Shaping a nanobody against a bacterial carrier domain-containing protein

The starting design is a nanobody that rests its CDR3 loop and one framework face against the helices of its target, a bacterial carrier domain-containing protein.

Target sequence, possibly one domain of the protein: MSIRSTILTQVEQVANEQNRKLATLTDDVVLMDTGLDSLCFAILVARLEDALGFDPFSSADDTNYPVTMGDFIKFYEDAAQ

Starting nanobody: QVQLVESGGGLVQAGDSLRLSCAASGLTFSDYWVGWFRQAPGREREFVASINDNGELSYGTDSVKGRFAISRDNAKNTMYLQMNSLKPEDTAVYYCAAFRELGGFLLRFYWGQGTQVTVSS

Co-folded model of the target and the binder:
């Protein structure tokens, strides 16, 4: 399963568990506009670390954080290299 | 450097209480969403409890909500998890976590190393 597919699957699972309604998840949707709140993102990041085996946030600096869903996916894809 | 250090875990009997602590350095907890996760062997990391940056509390399941209480002491830069009426199914490594949104949806996450809680029947 690809990193993109894993991320999108986990986003849908977390939203469903937290009773959140998701926007259509295109790469250009802003993360704040997806329907996920701070708790959802915390759960999502925890599950992605368990599923993927790495944590891209541990090495990130303050100037290069994801803004859109596409940025978020690329953030993980770049860390996997 | 940011560090989150958990303490207070151990081996206890069913029905006992434990209080976990998470001490932070390099960040100020009051500015962050802070929370506890746990992971039993062979399972995904599970959300337990959190305090958001507005001071609002959340708990993962109804079983936890009735037995566990999260709190924060901003003067000591320390977060706590009071765990009462412990059950064998609470056995796990407990992790503290902190994150802060920067510039809207910019996210920065920190995790502790974990503290083991073992509840025997």
């Amino acid at each position: 399963m690809s990193i993109r597919s894993t991320i999108l699957t986990q986003v849908e699972q977390v939203a469903n568990e937290q009773n959140r309604k998701l926007a259509t998840l295109t790469d250009d949707v802003v993360l704040m506009d997806t329907g996920l709140d701070s708790l959802c993102f915390a759960i999502l990041v925890a599950r992605l670390e368990d599923a993927l085996g790495f944590d891209p946030f541990s090495s990130a600096d303050d100037t290069n954080y994801p803004v859109t869903m596409g940025d978020f996916i690329k953030f993980y894809e770049d860390a996997a290299q | 450097q940011v560090q989150l250090v958990e303490s207070g875990g151990g081996l206890v009997q069913a029905g006992d209480s434990l209080r976990l602590s998470c001490a932070a350095s390099g960040l100020t907890f009051s500015d962050y969403w802070v929370g506890w996760f746990r992971q039993a062997p062979g399972r995904e990391r599970e959300f337990v409890a959190s305090i958001n940056d507005n001071g609002e509390l959340s708990y993962g399941t109804d079983s936890v909500k009735g037995r566990f209480a999260i709190s924060r002491d901003n003067a000591k830069n320390t977060m706590y998890l009071q765990m009462n009426s412990l059950k064998p199914e609470d056995t796990a490594v407990y992790y503290c976590a902190a994150f802060r949104e920067l510039g809207g949806f910019l996210l920065r996450f920190y995790w502790g190393q974990g503290t083991q809680v073992t509840v025997s029947s």

Numbering is sequential along each chain and follows no antibody scheme. The binder's W33, F37, F47, F99, F109 and W111 cover a mostly nonpolar stretch of the target from S38 to A46. The binder's E44 and R45 form salt bridges beside it, while CDR3 reaches target M32, D62 and Y65. All structures are predictions, and every effect on binding is computed from them, not measured. Each design is compared with the reference, the best so far, beginning with this nanobody.

1. What follows from F to V at position 105 and R to K at position 108, where F105 touches target V30 and M32, and R108 pairs with target D62 and lies against Y65? Computed binding goes up, and both replacements enter the reference. In a shifted pose, V105 meets target L31 and F41, K108 hydrogen-bonds to the target backbone at F57, S58 and A60, and the binder's R100 takes over the D62 salt bridge. The loop may fit better this way, though neither replacement can be credited alone.

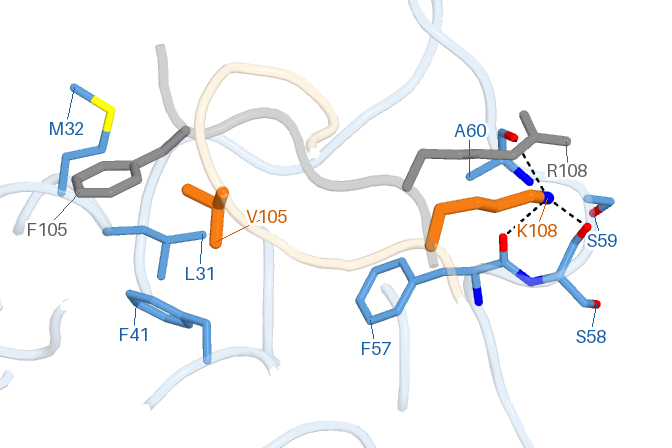
F to V at position 105 and R to K at position 108, with old side chains gray, new ones orange, and target residues including L31, F41 and F57 blue. Throughout, dashed lines are the polar contacts of just the one model drawn; the text follows the consensus of the predictions, so the two can differ.

2. Binder L107 sits among target F57, P66 and F72, and binder F109 covers target A42 and V45, so how do L to I at position 107 and F to W at position 109 fare? The design underperforms badly in silico. I107 touches target Y65 instead, while W109 reaches target V45 and F57 and hydrogen-bonds to D55. That bond probably cannot repay the nonpolar packing given up.

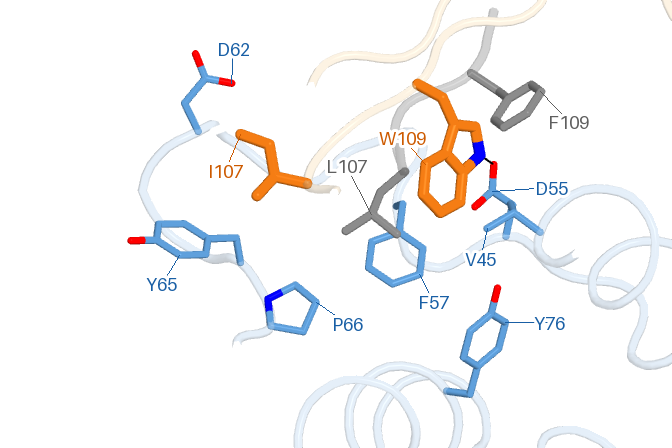
L to I at position 107 and F to W at position 109, near target V45, D55, F57 and Y65.

3. What about L to V at position 102, which contacts target A60, D61 and Y65, together with F to L at position 109, over target A42 and V45? Computed binding goes down. V102 has no steady partner, and L109 keeps only V45, suggesting that the smaller side chains lack reach.

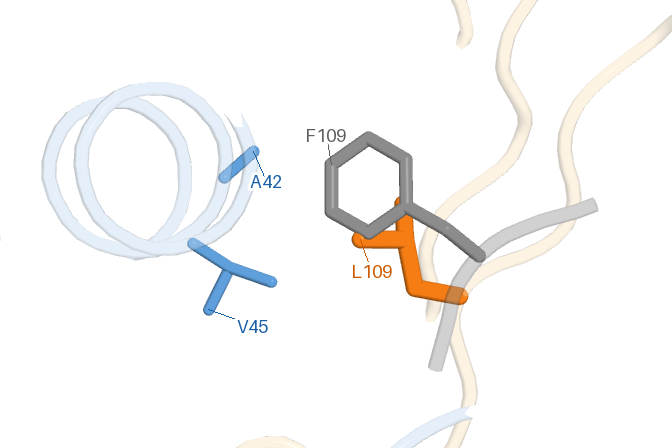
F to L at position 109, beside target A42 and V45.

4. With binder W33 against target S38 and L39, and binder S58 grazing L39, what comes of W to F at position 33 and S to T at position 58? Computed binding goes down sharply. Both new residues touch target L39, but position 33 loses S38 and some CDR3 contacts disappear. The broader tryptophan ring may help seat the binder.

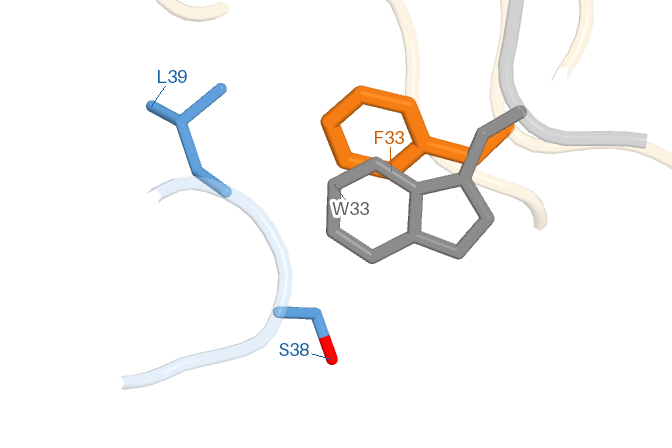
W to F at position 33, beside target S38 and L39.

5. How does the interface take V to F at position 105, next to target L31 and F41, plus L to Y at position 107, among target F57, P66 and F72? This design underperforms in silico. F105 adds target M32 and P66, but Y107 leaves its cluster for target Y65 and a hydrogen bond to D62. As in design 2, leaving that nonpolar cluster is a likely cost.

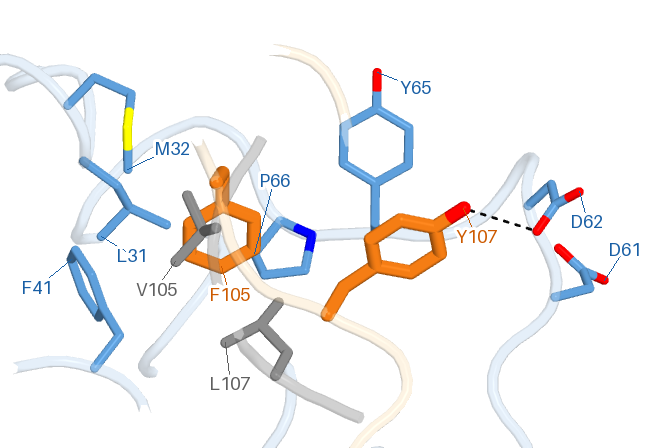
V to F at position 105 and L to Y at position 107, with target M32, F41, D62 and Y65.

6. What happens when S to T at position 58, at the edge of target L39, is paired with L to V at position 102, against target A60, D61 and Y65? Computed binding goes down. T58 remains peripheral, V102 retains only Y65, and the binder's K108 loses its bonds to target F57 and S58. Leucine's extra length may brace the loop.

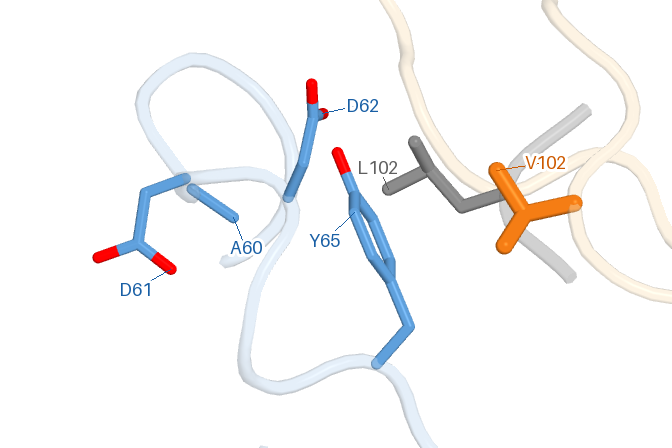
L to V at position 102, near target A60, D61, D62 and Y65.

7. Where the binder's rings cover target S38 and L39 (W33) and A42 (F99), what do W to Q at position 33 and F to I at position 99 do? The design underperforms by a wide margin in silico. Q33 hydrogen-bonds to target S38 and I99 touches S38 and A42, but the pose moves and the binder's R100 loses its salt bridge. Flat rings seem to suit this helix better.

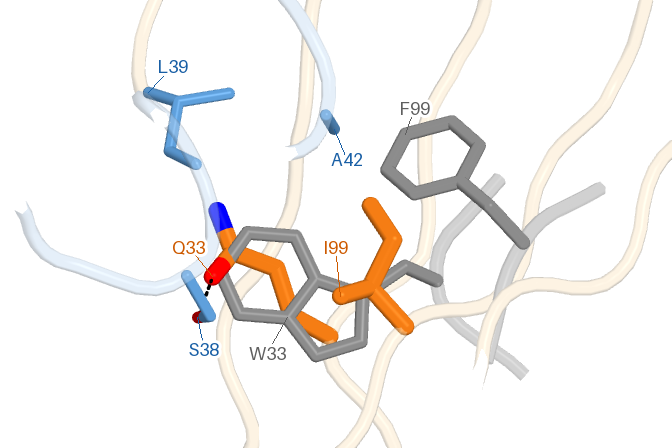
W to Q at position 33 and F to I at position 99, with target S38, L39 and A42.

8. Binder G103 only brushes target M32 and Y65, while binder L107 lies among target F57, P66 and F72, so what results from G to I at position 103 and L to F at position 107? The design outperforms the reference in silico, and both replacements are carried forward. The pose shifts, placing I103 on target D62 and Y65, and F107 on target S38, F41 and A42. The binder's L106 now fills the cluster that position 107 vacates. Adding nonpolar contact while keeping that cluster covered plausibly explains the pair's gain.

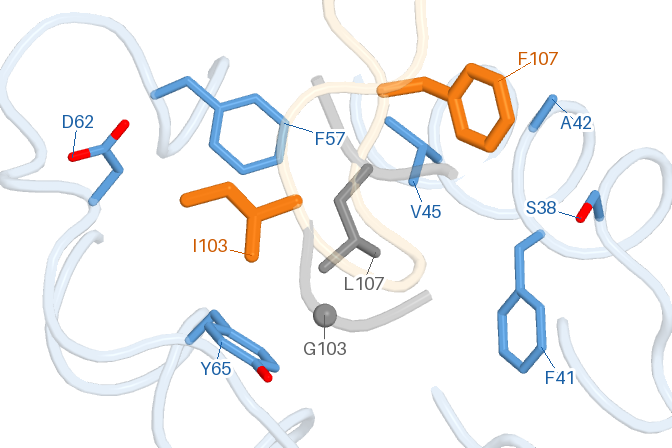
G to I at position 103 and L to F at position 107, with target S38, F41, A42, D62 and Y65.

9. How does this new reference respond to W to F at position 33, over target S38 and L39, and S to Q at position 50, which skims L39? Computed binding goes down steeply. No reliable pose emerges, so contacts cannot explain the result.

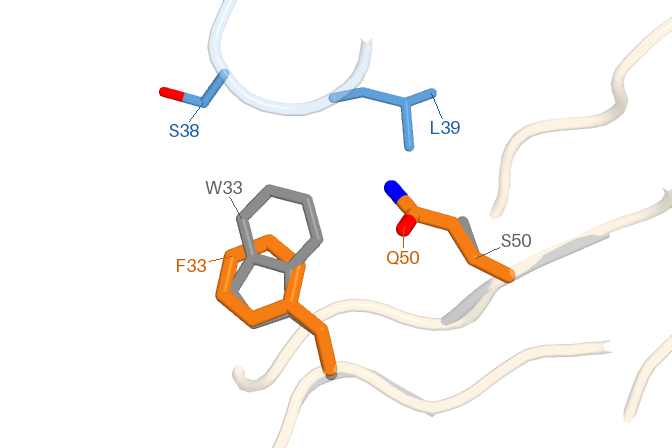
W to F at position 33 and S to Q at position 50, laid onto the earlier design's pose beside target S38 and L39.

10. Does it matter if I to L at position 103 changes the side chain on target D62 and Y65, and F to L at position 107 the one on target S38, F41 and A42? It does, as the design greatly underperforms in silico. The binder shifts, L103 finds no lasting contact, and L107 moves to target Y65. Shape apparently counts as well as nonpolar character.

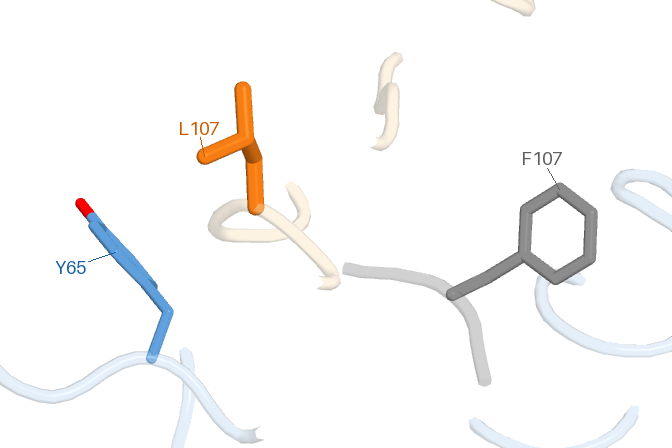
F to L at position 107 near target Y65, with the old binder laid onto the new pose.

11. What if W to N at position 33, on target S38 and L39, accompanies F to L at position 107, on target S38, F41 and A42? Computed binding goes far down. In an altered pose, N33 hydrogen-bonds to target S38 but leaves L39, and L107 holds only F41. Losing both rings probably exposes too much of the helix.

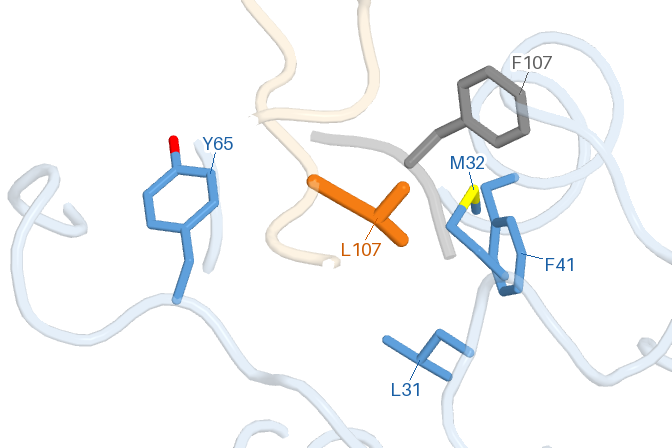
F to L at position 107 near target L31, M32, F41 and Y65, with the old binder laid onto the new pose.

12. Given that binder I103 meets target D62 and Y65, and binder F109 spans target A42, V45 and A46, what is the effect of I to G at position 103 and F to L at position 109? In silico, the design underperforms heavily. The pose changes, G103 merely grazes target M32, and L109 again keeps just V45. Lost packing at either site, or glycine's flexibility, could be responsible.

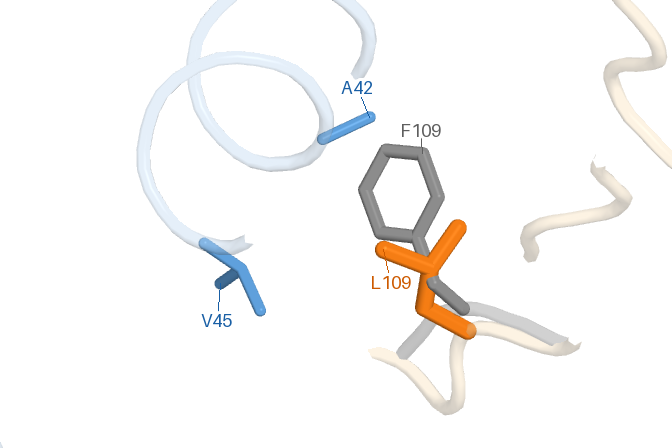
F to L at position 109 beside target A42 and V45, with the old binder laid onto the new pose.

13. Binder L106 nestles among target F57, P66, F72 and F75, and binder K108 forms a salt bridge with target D55, so where do L to F at position 106 and K to Y at position 108 lead? Computed binding goes down a long way. With the binder repositioned, F106 lies on target S38 and A42, and Y108 hydrogen-bonds to target D62. The ring may fit the cluster poorly, and tyrosine lacks the charge to pair with D55.

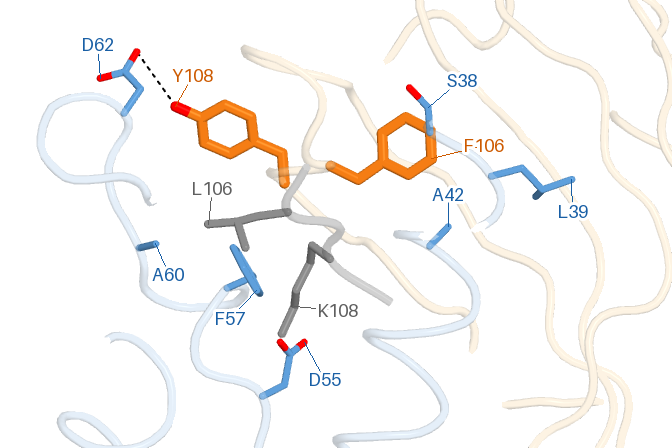
L to F at position 106 and K to Y at position 108, with target S38, A42, D55, F57 and D62.

14. What do L to Y at position 102, against target F57, and F to N at position 107, against target S38, F41 and A42, bring? The result strongly underperforms in silico. The pose shifts, leaving Y102 scarcely in reach of target M32, and N107 of target Y65. A small amide is probably a poor substitute for a ring on this mostly nonpolar patch.

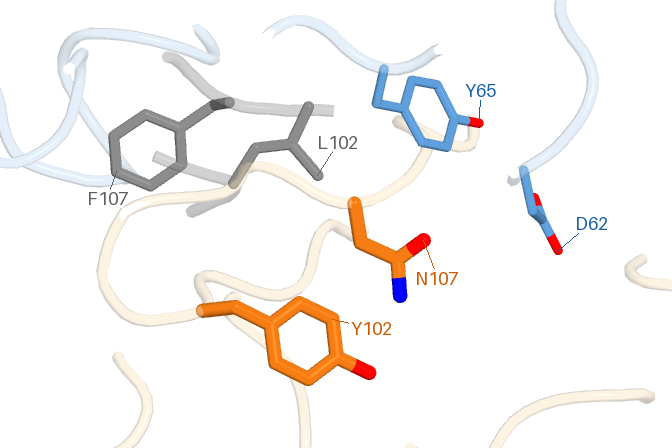
L to Y at position 102 and F to N at position 107 near target D62 and Y65, with the old binder laid onto the new pose.

15. How do L to E at position 102 and L to D at position 106 play out, when both leucines touch target F57 and the second also meets P66, F72 and F75? Computed binding goes down severely. In the new pose, E102 has no stable contact and D106 lies on target Y65. Burying carboxylates is costly, and the target's nearby acidic residues may also repel them.

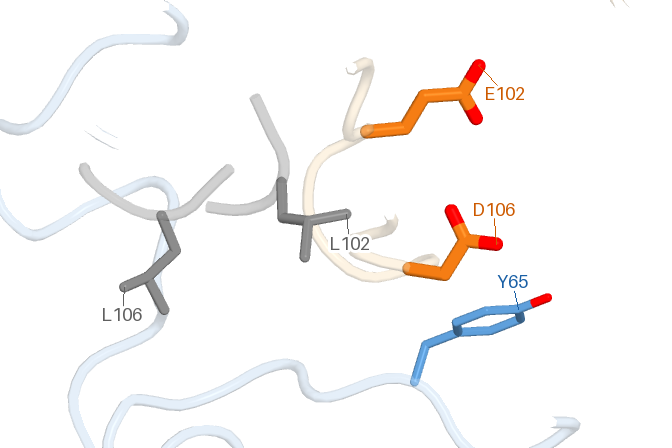
L to E at position 102 and L to D at position 106 near target Y65, with the old binder laid onto the new pose.

16. And what of L to V at position 102, on target F57, with F to A at position 107, on target S38, F41 and A42? This pair underperforms by a large margin in silico. The binder moves, with V102 just brushing target D62, and A107 target F57 and Y65. Both side chains seem too short to preserve the packing.

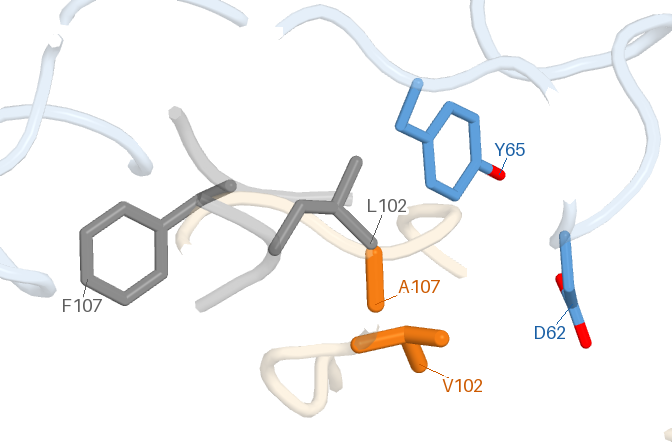
L to V at position 102 and F to A at position 107 near target D62 and Y65, with the old binder laid onto the new pose.

17. With binder S50 on the fringe of target L39 and binder F99 on target A42, what follows S to N at position 50 and F to K at position 99? Computed binding goes down sharply. N50 stays marginal, while K99 keeps A42 and hydrogen-bonds to target S38. The pose shifts, however, and the binder's W33, L102 and V105 lose contacts, perhaps because a charge is hard to accommodate here.

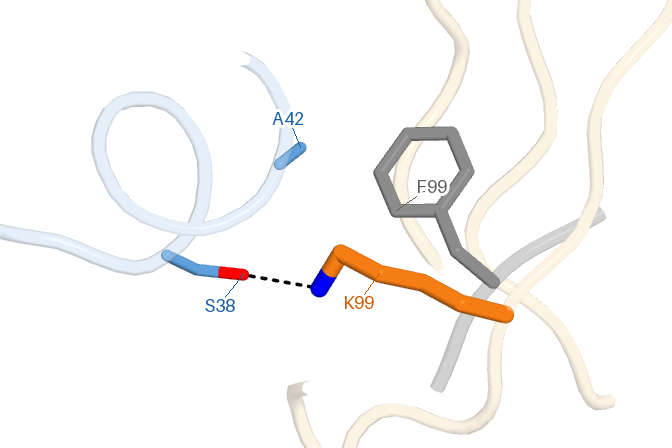
F to K at position 99 beside target S38 and A42, with the old binder laid onto the new pose.

The best overall is design 8, which carries I103, V105, F107 and K108. It far outperforms the starting nanobody in silico, and its interface is predicted with confidence.

Final nanobody: QVQLVESGGGLVQAGDSLRLSCAASGLTFSDYWVGWFRQAPGREREFVASINDNGELSYGTDSVKGRFAISRDNAKNTMYLQMNSLKPEDTAVYYCAAFRELIGVLFKFYWGQGTQVTVSS

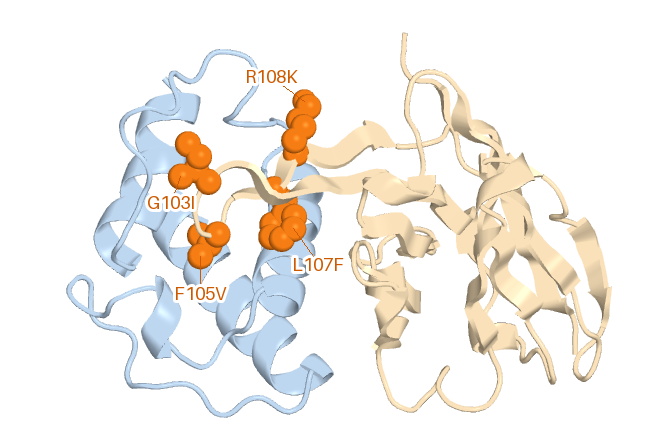
The whole final complex, with the target pale blue, the binder pale orange, and side chains that differ from the start as orange spheres.

Against this target, the predictions favor a nonpolar CDR3 of closely matched shape. In the binder, that means leucine at 106 for the target's F57, P66, F72 and F75 cluster, leucine at 102 beside it, isoleucine at 103 on target Y65, and a compact valine at 105 by target L31 and F41. They also favor the binder's aromatic W33, F99, F107 and F109 along the target helix from S38 to A46, supported by framework F37, F47 and W111. Charges fit at the rim, where binder K108 meets target D55 and binder E44 meets target R47.

Because replacements come in pairs, each single-position preference is an inference. Taken together, the predictions argue against shrinking the aromatic side chains, putting polar or charged groups on the nonpolar patches, and trading a well-packed contact for a hydrogen bond.